Designing a minibinder against bacterial D,D-heptose 1,7-bisphosphate phosphatase

Target sequence: MKIVFCDRDGVINRDSDQYVKTWEEFEFLSGSLEALAMLKDAGFSLVIVTNQSILGRGMIAPETLSRTHENMAKAVREAGGGITDIFFCPHKPADGCECRKPKPGMILSAAKKYGIDPKDAFMIGDSAKDMDAAGRAGIGKTVLVATGNGLKARAECMEKNIRVDLFCDDLLAAAKWIASQNGA

Starting binder sequence: MSRAEAAARRRRLIREVLELLAGVPHGDGDEDDPEYRRRAAAFSTPARLRRARRLLREIDELDQ

Predicted structure:
């Protein structure tokens, strides 16, 4: 099983300073649907790992997040892609959980669930938290996209010596690179 | 340019990108906090993003 771990906001869909709370607020970034179809065609299983503090903040009900993710998955399938699983952290930063990125808990839980070694997986993100979580989990190759917070994240990773294997424009560029490695 | 000068310039360029896009008044802010997110978004204008891209390219050139 070949896994690509992927952040949601700022990578798949447009991020918002007002949070993306509902399906009605969810908007795919240009090229995201094509990118996910390409990854599926290359034989990758996509696993989303996303911090969703809006739950812990009481801004939405769990059913609202489930509806958003169901509709997102439907749109991805209709475009020829697929989402194998979604791991989310409902906590605020101050809650002290083990799952909120940059902690590796969601990645490690997925690796255990699917019986894979993180060193054989990829991670795509737009933040230093994503790259840091991937490094802590032992992810083999990491991709930072320039969408979302990616420009700031690039500088943060350089400053903190956080490994980034590829910095590229967006999810479609990330998918092309991943498919070209040894999974296609 | 000497290696020391290049390293110093690299550090200054990295700091410049962070200041350009940070929007945070202090380093211990909760980046998920609504007020922090609002300020960060206000700082990430198209002009600032274009400048950040240019600075990042300059850093890449120093790393060659």
């Amino acid at each position: 099983m070949k896994i690509v771990f992927c952040d949601r906001d700022g990578v798949i869909n447009r991020d918002s300073d007002q949070y993306v709370k509902t399906w009605e607020e969810f908007e795919f970034l240009s090229g995201s649907l094509e990118a996910l179809a390409m990854l599926k065609d290359a034989g990758f299983s996509l696993v989303i790992v996303t911090n969703q503090s809006i739950l812990g903040r009481g801004m939405i009900a769990p059913e609202t997040l489930s509806r958003t993710h169901e509709n997102m998955a439907k749109a991805v399938r209709e475009a020829g892609g697929g989402i194998t699983d979604i791991f989310f952290c409902p906590h605020k930063p101050a809650d002290g959980c083990e799952c909120r990125k940059p902690k590796p808990g969601m990645i490690l839980s997925a690796a255990k669930k699917y019986g894979i070694d993180p060193k054989d997986a990829f991670m795509i993100g737009d933040s230093a938290k994503d790259m840091d979580a991937a490094g802590r989990a032992g992810i083999g190759k990491t991709v930072l996209v320039a969408t979302g917070n990616g420009l700031k994240a690039r500088a943060e990773c350089m400053e903190k010596n956080i490994r980034v294997d590829l910095f590229c424009d967006d999810l479609l560029a990330a998918a092309k690179w991943i498919a070209s490695q040894n999974g296609a | 340019m000497s290696r020391a000068e290049a390293a110093a310039r690299r550090r200054r360029l990295i700091r410049e990108v962070l200041e350009l896009l940070a929007g945070v008044p202090h380093g211990d802010g909760d980046e998920d906090d609504p007020e922090y997110r609002r300020r960060a978004a206000a700082f990430s204008t198209p002009a600032r993003l274009r400048r950040a891209r240019r600075l990042l390219r300059e850093i890449d050139e120093l790393d060659q």

All structures and binding effects here are computed rather than measured, and the predictions may be mistaken.

1. What happens when the binder takes L to A at position 18, in helix 1, and D to Y at position 60, in helix 3? Result: The pair is predicted to weaken binding greatly, so the starting design remains the running best. L18 lies against the target's A155, E156 and E159, while D60 only grazes R154 and M158. The mutant cannot be placed reliably. Shortening leucine may leave a gap, but the bulky tyrosine could also be responsible.

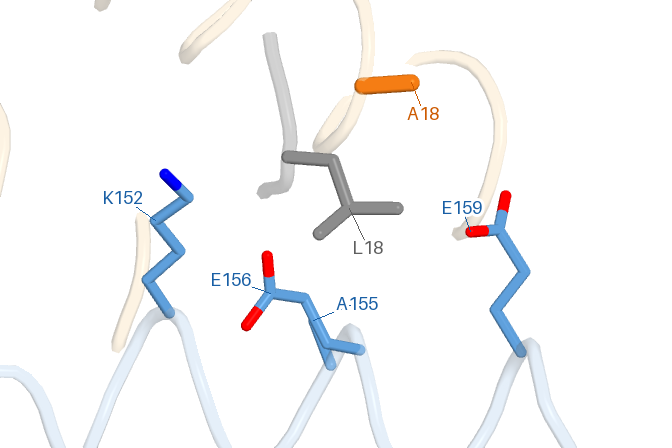
L to A at position 18, laid onto the earlier pose near target K152, A155, E156 and E159, with the old side chain gray, the new one orange and target residues blue. In every panel, a dashed line is a polar contact in that particular model; a bond that most other predictions lack is treated as absent in the text.

2. What about R to A at position 48 and L to R at position 49, both in helix 3? Result: Binding is predicted to strengthen, and both swaps enter the running best. Neither residue at 48 holds a target contact. R49 keeps leucine's contact with target L151 and adds hydrogen bonds to the backbone of A146 and G148. Arginine's long stem and polar tip plausibly suit this spot, though neither swap is tested alone.

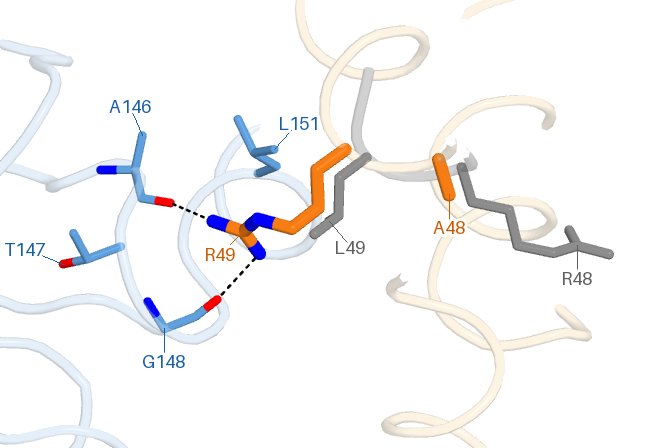
L to R at position 49 and R to A at position 48, with target A146, T147, G148 and L151.

3. Can R to Q work at position 37, in helix 2? Result: This swap is predicted to be damaging and is dropped. R37 forms a salt bridge with target D15, hydrogen-bonds to the S16 backbone and rests against D17 and Y19. The shorter, neutral glutamine keeps none of this. The binder shifts, and its D32 loses hydrogen bonds to target Y19, S53 and R57, suggesting that R37 helps hold the neighboring loop in place.

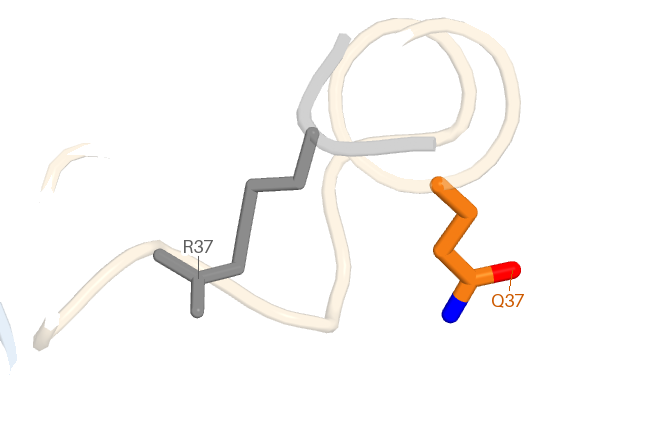
R to Q at position 37, with the old binder laid onto the new pose and no target residue near enough to draw.

4. How does helix 3 respond to L to V at position 56 and D to A at position 60? Result: Predicted binding weakens sharply, and the running best stands. L56 touches the target's L151, R154 and F167, whereas the shorter valine misses L151. A60 gives up aspartate's faint contact with R154 and M158. Reduced nonpolar coverage is a plausible cause, but removing an acid near R154 may also matter.

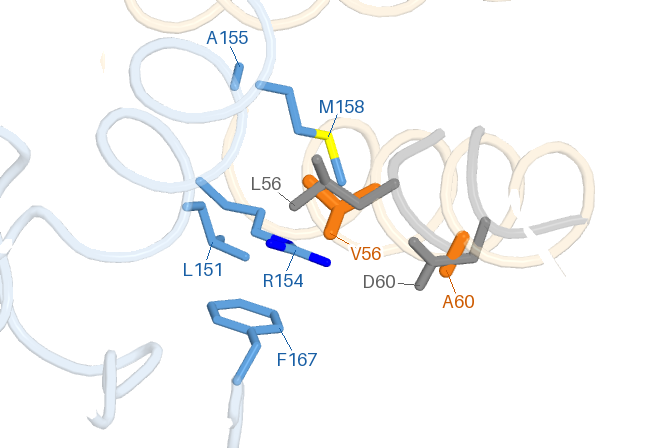
L to V at position 56 and D to A at position 60, with target L151, R154, A155, M158 and F167.

5. Suppose we make R to L at position 37 and L to E at position 56? Result: The combination is predicted to be severely damaging and is discarded. No dependable bound arrangement emerges. Leucine cannot reproduce arginine's salt bridge to target D15, and glutamate brings a charge to the site beside target L151 and F167. Either mismatch could contribute.

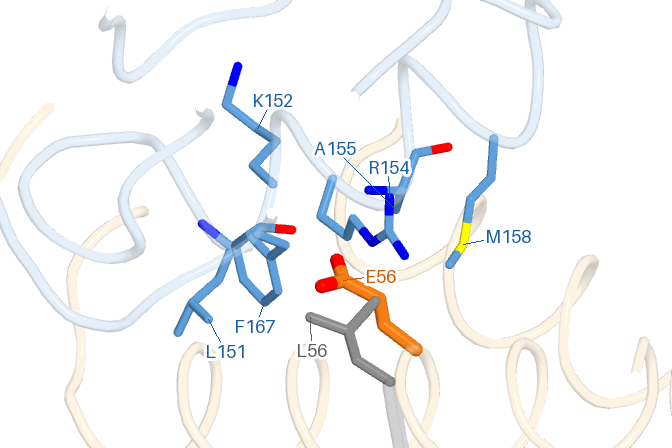
L to E at position 56, laid onto the earlier pose near target L151, K152, R154, A155, M158 and F167.

6. What follows from V to I at position 17 in helix 1, E to L at position 31 in the loop, and A to V at position 41 in helix 2? Result: A large weakening of binding is predicted, and none is kept. In the running best, V17 meets target A155, E31 forms salt bridges with K129 and K152, and A41 sits against D17. The mutant's placement is too uncertain to read contacts from. Losing the acid or crowding target D17 are possible explanations.

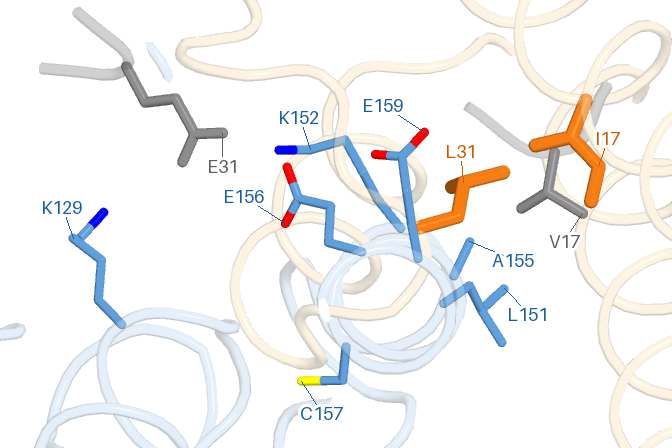
E to L at position 31 and V to I at position 17, laid onto the earlier pose near target K129, K152, A155 and E156.

7. How do V to L at position 17 and D to E at loop position 30 fare? Result: They are predicted to weaken binding substantially, and both are rejected. L17 still touches target A155, but E30 loses aspartate's contact with P93. Elsewhere, despite some new contacts, the binder's I14, L21 and P34 lose touch with target A155, L151 and Y19, respectively. The larger side chains may disturb the fit, though these contacts hardly explain so large a loss.

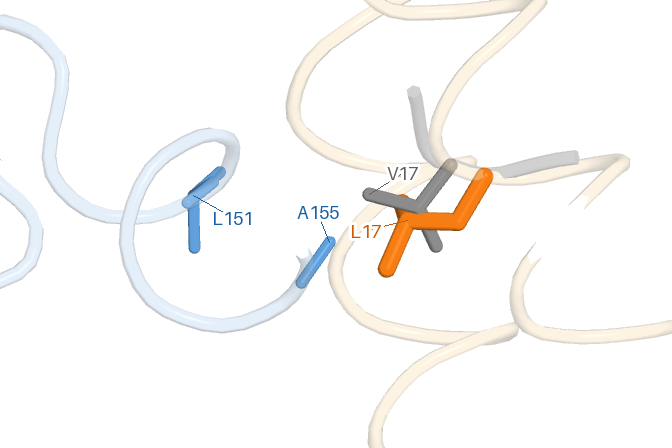
V to L at position 17, with target L151 and A155.

8. What does Y to D do at position 36, in helix 2? Result: The swap is predicted to be tolerated, with no clear gain, so Y36 stays. In the running best, tyrosine only brushes target K152, and aspartate makes no lasting contact. This position seems to contribute little.

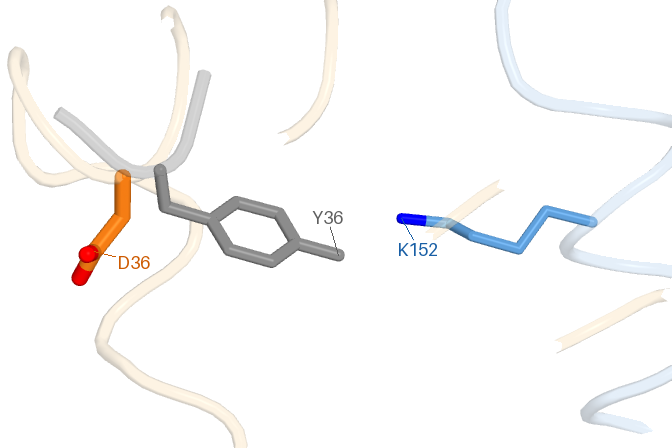
Y to D at position 36, with target K152.

9. What if we combine D to Y at loop position 33, A to R at position 41 and R to W at position 49? Result: This mutant is predicted to weaken binding and is set aside. The binder changes position. D33 scarcely reaches target Y19 and R57, while Y33 contacts P102, A128, K129 and K160 and hydrogen-bonds to D132. R41 loses target D17, and W49 retains L151 without the backbone hydrogen bonds. The binder's D32 also loses its hydrogen bonds, so the new contacts apparently fail to repay the old.

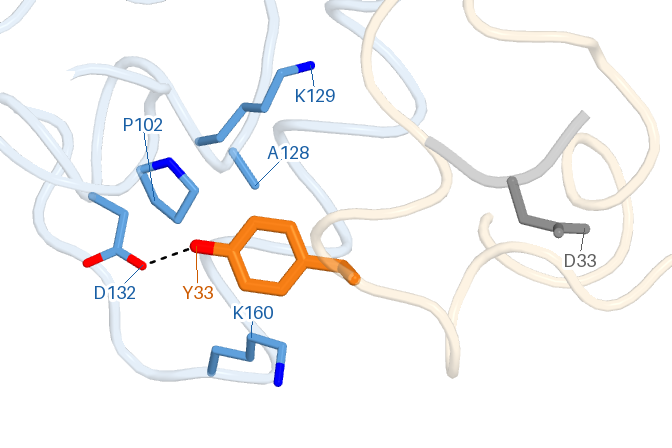
D to Y at position 33, with the old binder laid onto the new pose near target P102, A128, K129, D132 and K160.

10. And A to T at position 22, in helix 1? Result: The swap is predicted to be advantageous and joins the running best. Alanine hardly reaches target K152, while threonine rests against it. The binder's L18 also gains contact with K152, and L56 with target A155. A slightly larger side chain probably fills space along the lysine's hydrocarbon stem.

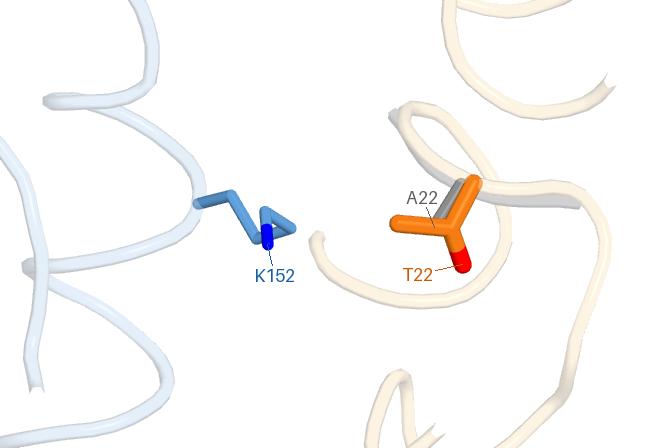
A to T at position 22, with target K152.

11. What comes of L to K at position 21, also in helix 1? Result: Weaker binding is predicted, so L21 stays. Leucine lies against target L151 and K152, but lysine holds neither. The binder moves, its L18 and T22 lose K152, and its V24 meets target D15, S16 and D17. A positive charge likely fits poorly beside a leucine and another lysine.

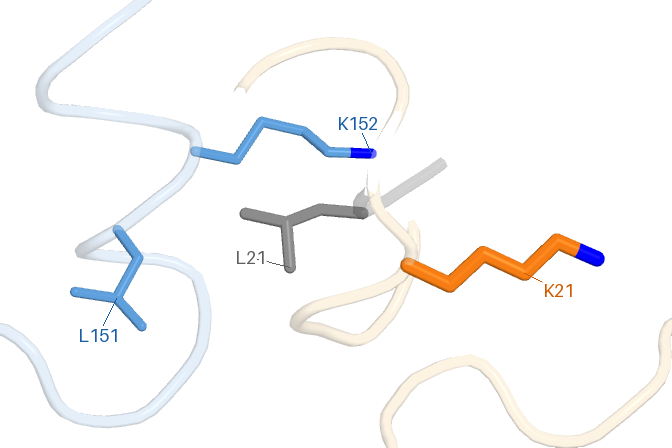
L to K at position 21, with target L151 and K152.

12. How about D to Y at loop position 32 with R to K at position 37? Result: Together they are predicted to be damaging, and neither is retained. D32 forms salt bridges with target R57 and R100 and hydrogen bonds with S53, Y19 and R57, the last two involving backbone. Tyrosine merely leans on P93, R100 and K129. K37 stays positive but keeps only the contact with target D17. Both swaps remove polar bonds, so either could account for the loss.

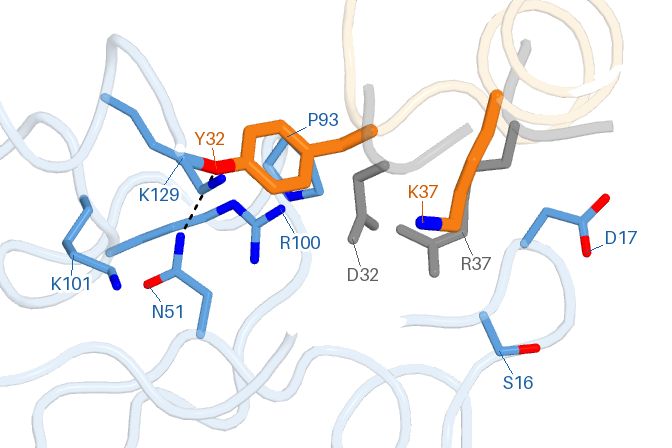
D to Y at position 32 and R to K at position 37, with target S16, D17, P93, R100 and K129.

13. What is the effect of L to N at position 21 and R to Q at position 49? Result: The prediction is much weaker binding, and the running best is unchanged. N21 loses target L151 and K152, while Q49 keeps L151 but loses the hydrogen bonds to A146 and G148. Since lysine alone at 21 is also predicted to be damaging, losing that leucine probably contributes.

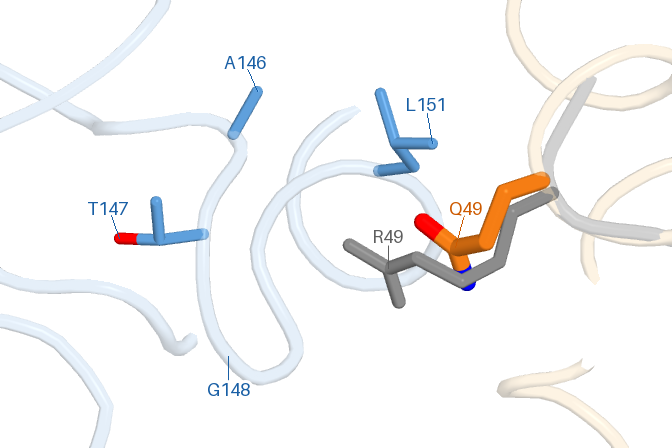
R to Q at position 49, with target A146, T147, G148 and L151.

14. Where do V to I at position 17, G to A at loop position 27 and E to D at position 31 lead? Result: Predicted binding is essentially unchanged, and the swaps are not adopted. I17 keeps target A155, and A27 gains contact with E156. D31 retains the salt bridge to target K129 and loses the one to K152, but also escapes the like charge of E156. Gains and losses may cancel. Isoleucine at 17 now looks unlikely to explain mutant 6 by itself.

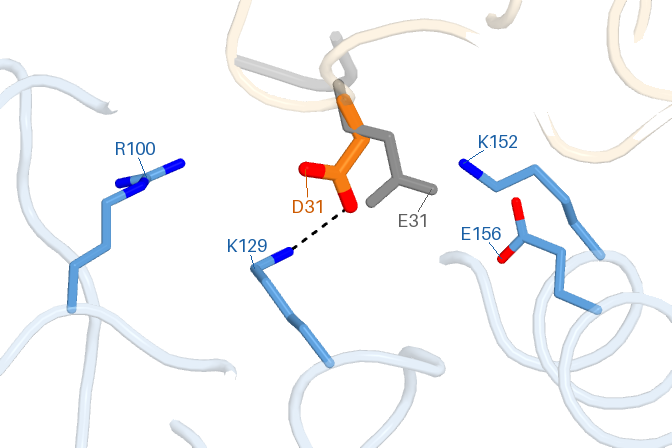
E to D at position 31, with target R100, K129, K152 and E156.

15. What if E to D at position 31 comes with F to H at position 43, in helix 2, and R to K at position 49? Result: These swaps are predicted to strengthen binding, and all three enter the running best. D31 now pairs with target K152 rather than K129 and again avoids E156. Neither residue at 43 engages the target. K49 keeps target L151 without arginine's hydrogen bonds, so those appear dispensable. Less repulsion may help, but D31 also appears in mutant 14, and no swap can be credited alone.

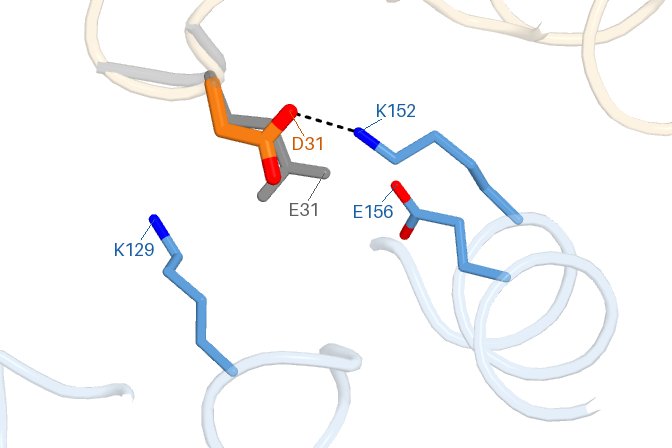
E to D at position 31, with target K129, K152 and E156.

16. Does I to L at position 14, in helix 1, make a difference? Result: The swap is predicted to be tolerated without benefit, so I14 remains. Both side chains cover target A155, M158 and E159, although the binder's L18 loses E156. Similar size and nonpolar character seem sufficient here.

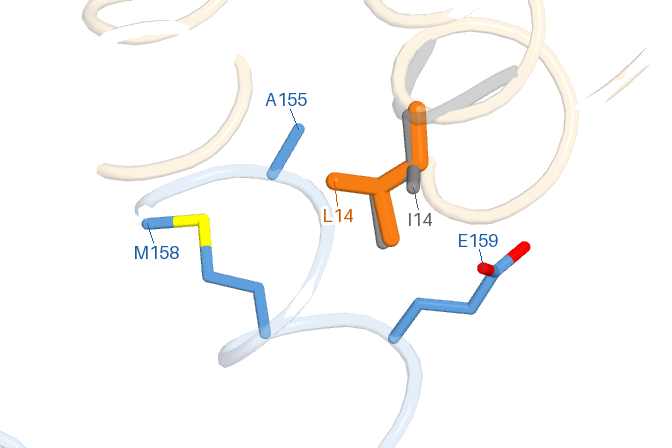
I to L at position 14, with target A155, M158 and E159.

17. What happens with D to W at position 30, D to L at position 32 and R to F at position 53, in helix 3? Result: The mutant is predicted to be highly damaging and is discarded. W30 trades a faint contact with target P93 for one with E156, and F53 barely keeps arginine's contact with L151. L32 loses all of aspartate's salt bridges and hydrogen bonds. That is the likeliest cause, though it is not isolated.

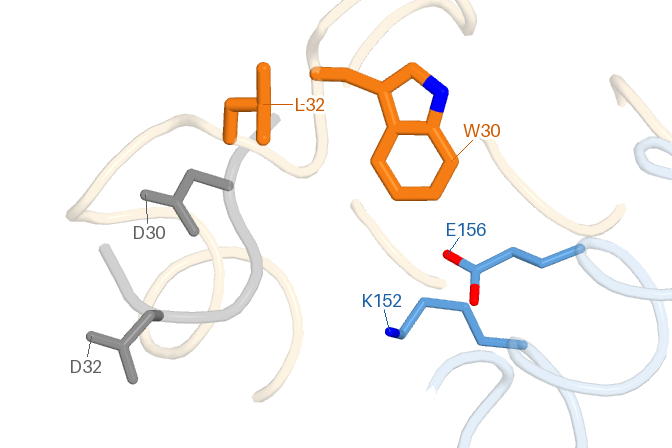
D to L at position 32 and D to W at position 30, with the old binder laid onto the new pose near target K152 and E156.

The best design overall is mutant 15, which differs from the start by T22, D31, H43, A48 and K49. It is predicted to bind far more strongly than the start, with a confidently modelled interface.

Final binder sequence: MSRAEAAARRRRLIREVLELLTGVPHGDGDDDDPEYRRRAAAHSTPAAKRRARRLLREIDELDQ

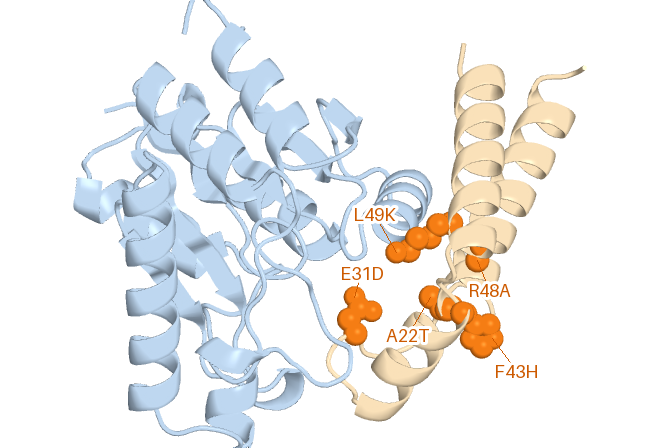
The whole final complex, with the target pale blue, the binder pale orange and side chains that differ from the start as orange spheres.

What does this target want from a binder? Along the target helix from L151 to E159, the predictions favor nonpolar cover from binder I14, V17, L18, L21, L56 and I59, with T22 against target K152. Leucine is tolerated at 14, as is isoleucine at 17. Long, basic side chains at binder positions 49 and 53 lie against target L151.

Elsewhere, the predictions favor matched charges: binder D32 against target S53, R57 and R100, binder R37 against target D15 and S16, and an acid at 31 near target K129 or K152. A small residue at binder position 41 fits beside target D17.

They argue against polar replacements for L21 and against giving up R37. With less certainty, because those swaps come in combinations, they also disfavor shrinking L18 or L56, charging position 56, and replacing the loop's acids with bulky, uncharged side chains.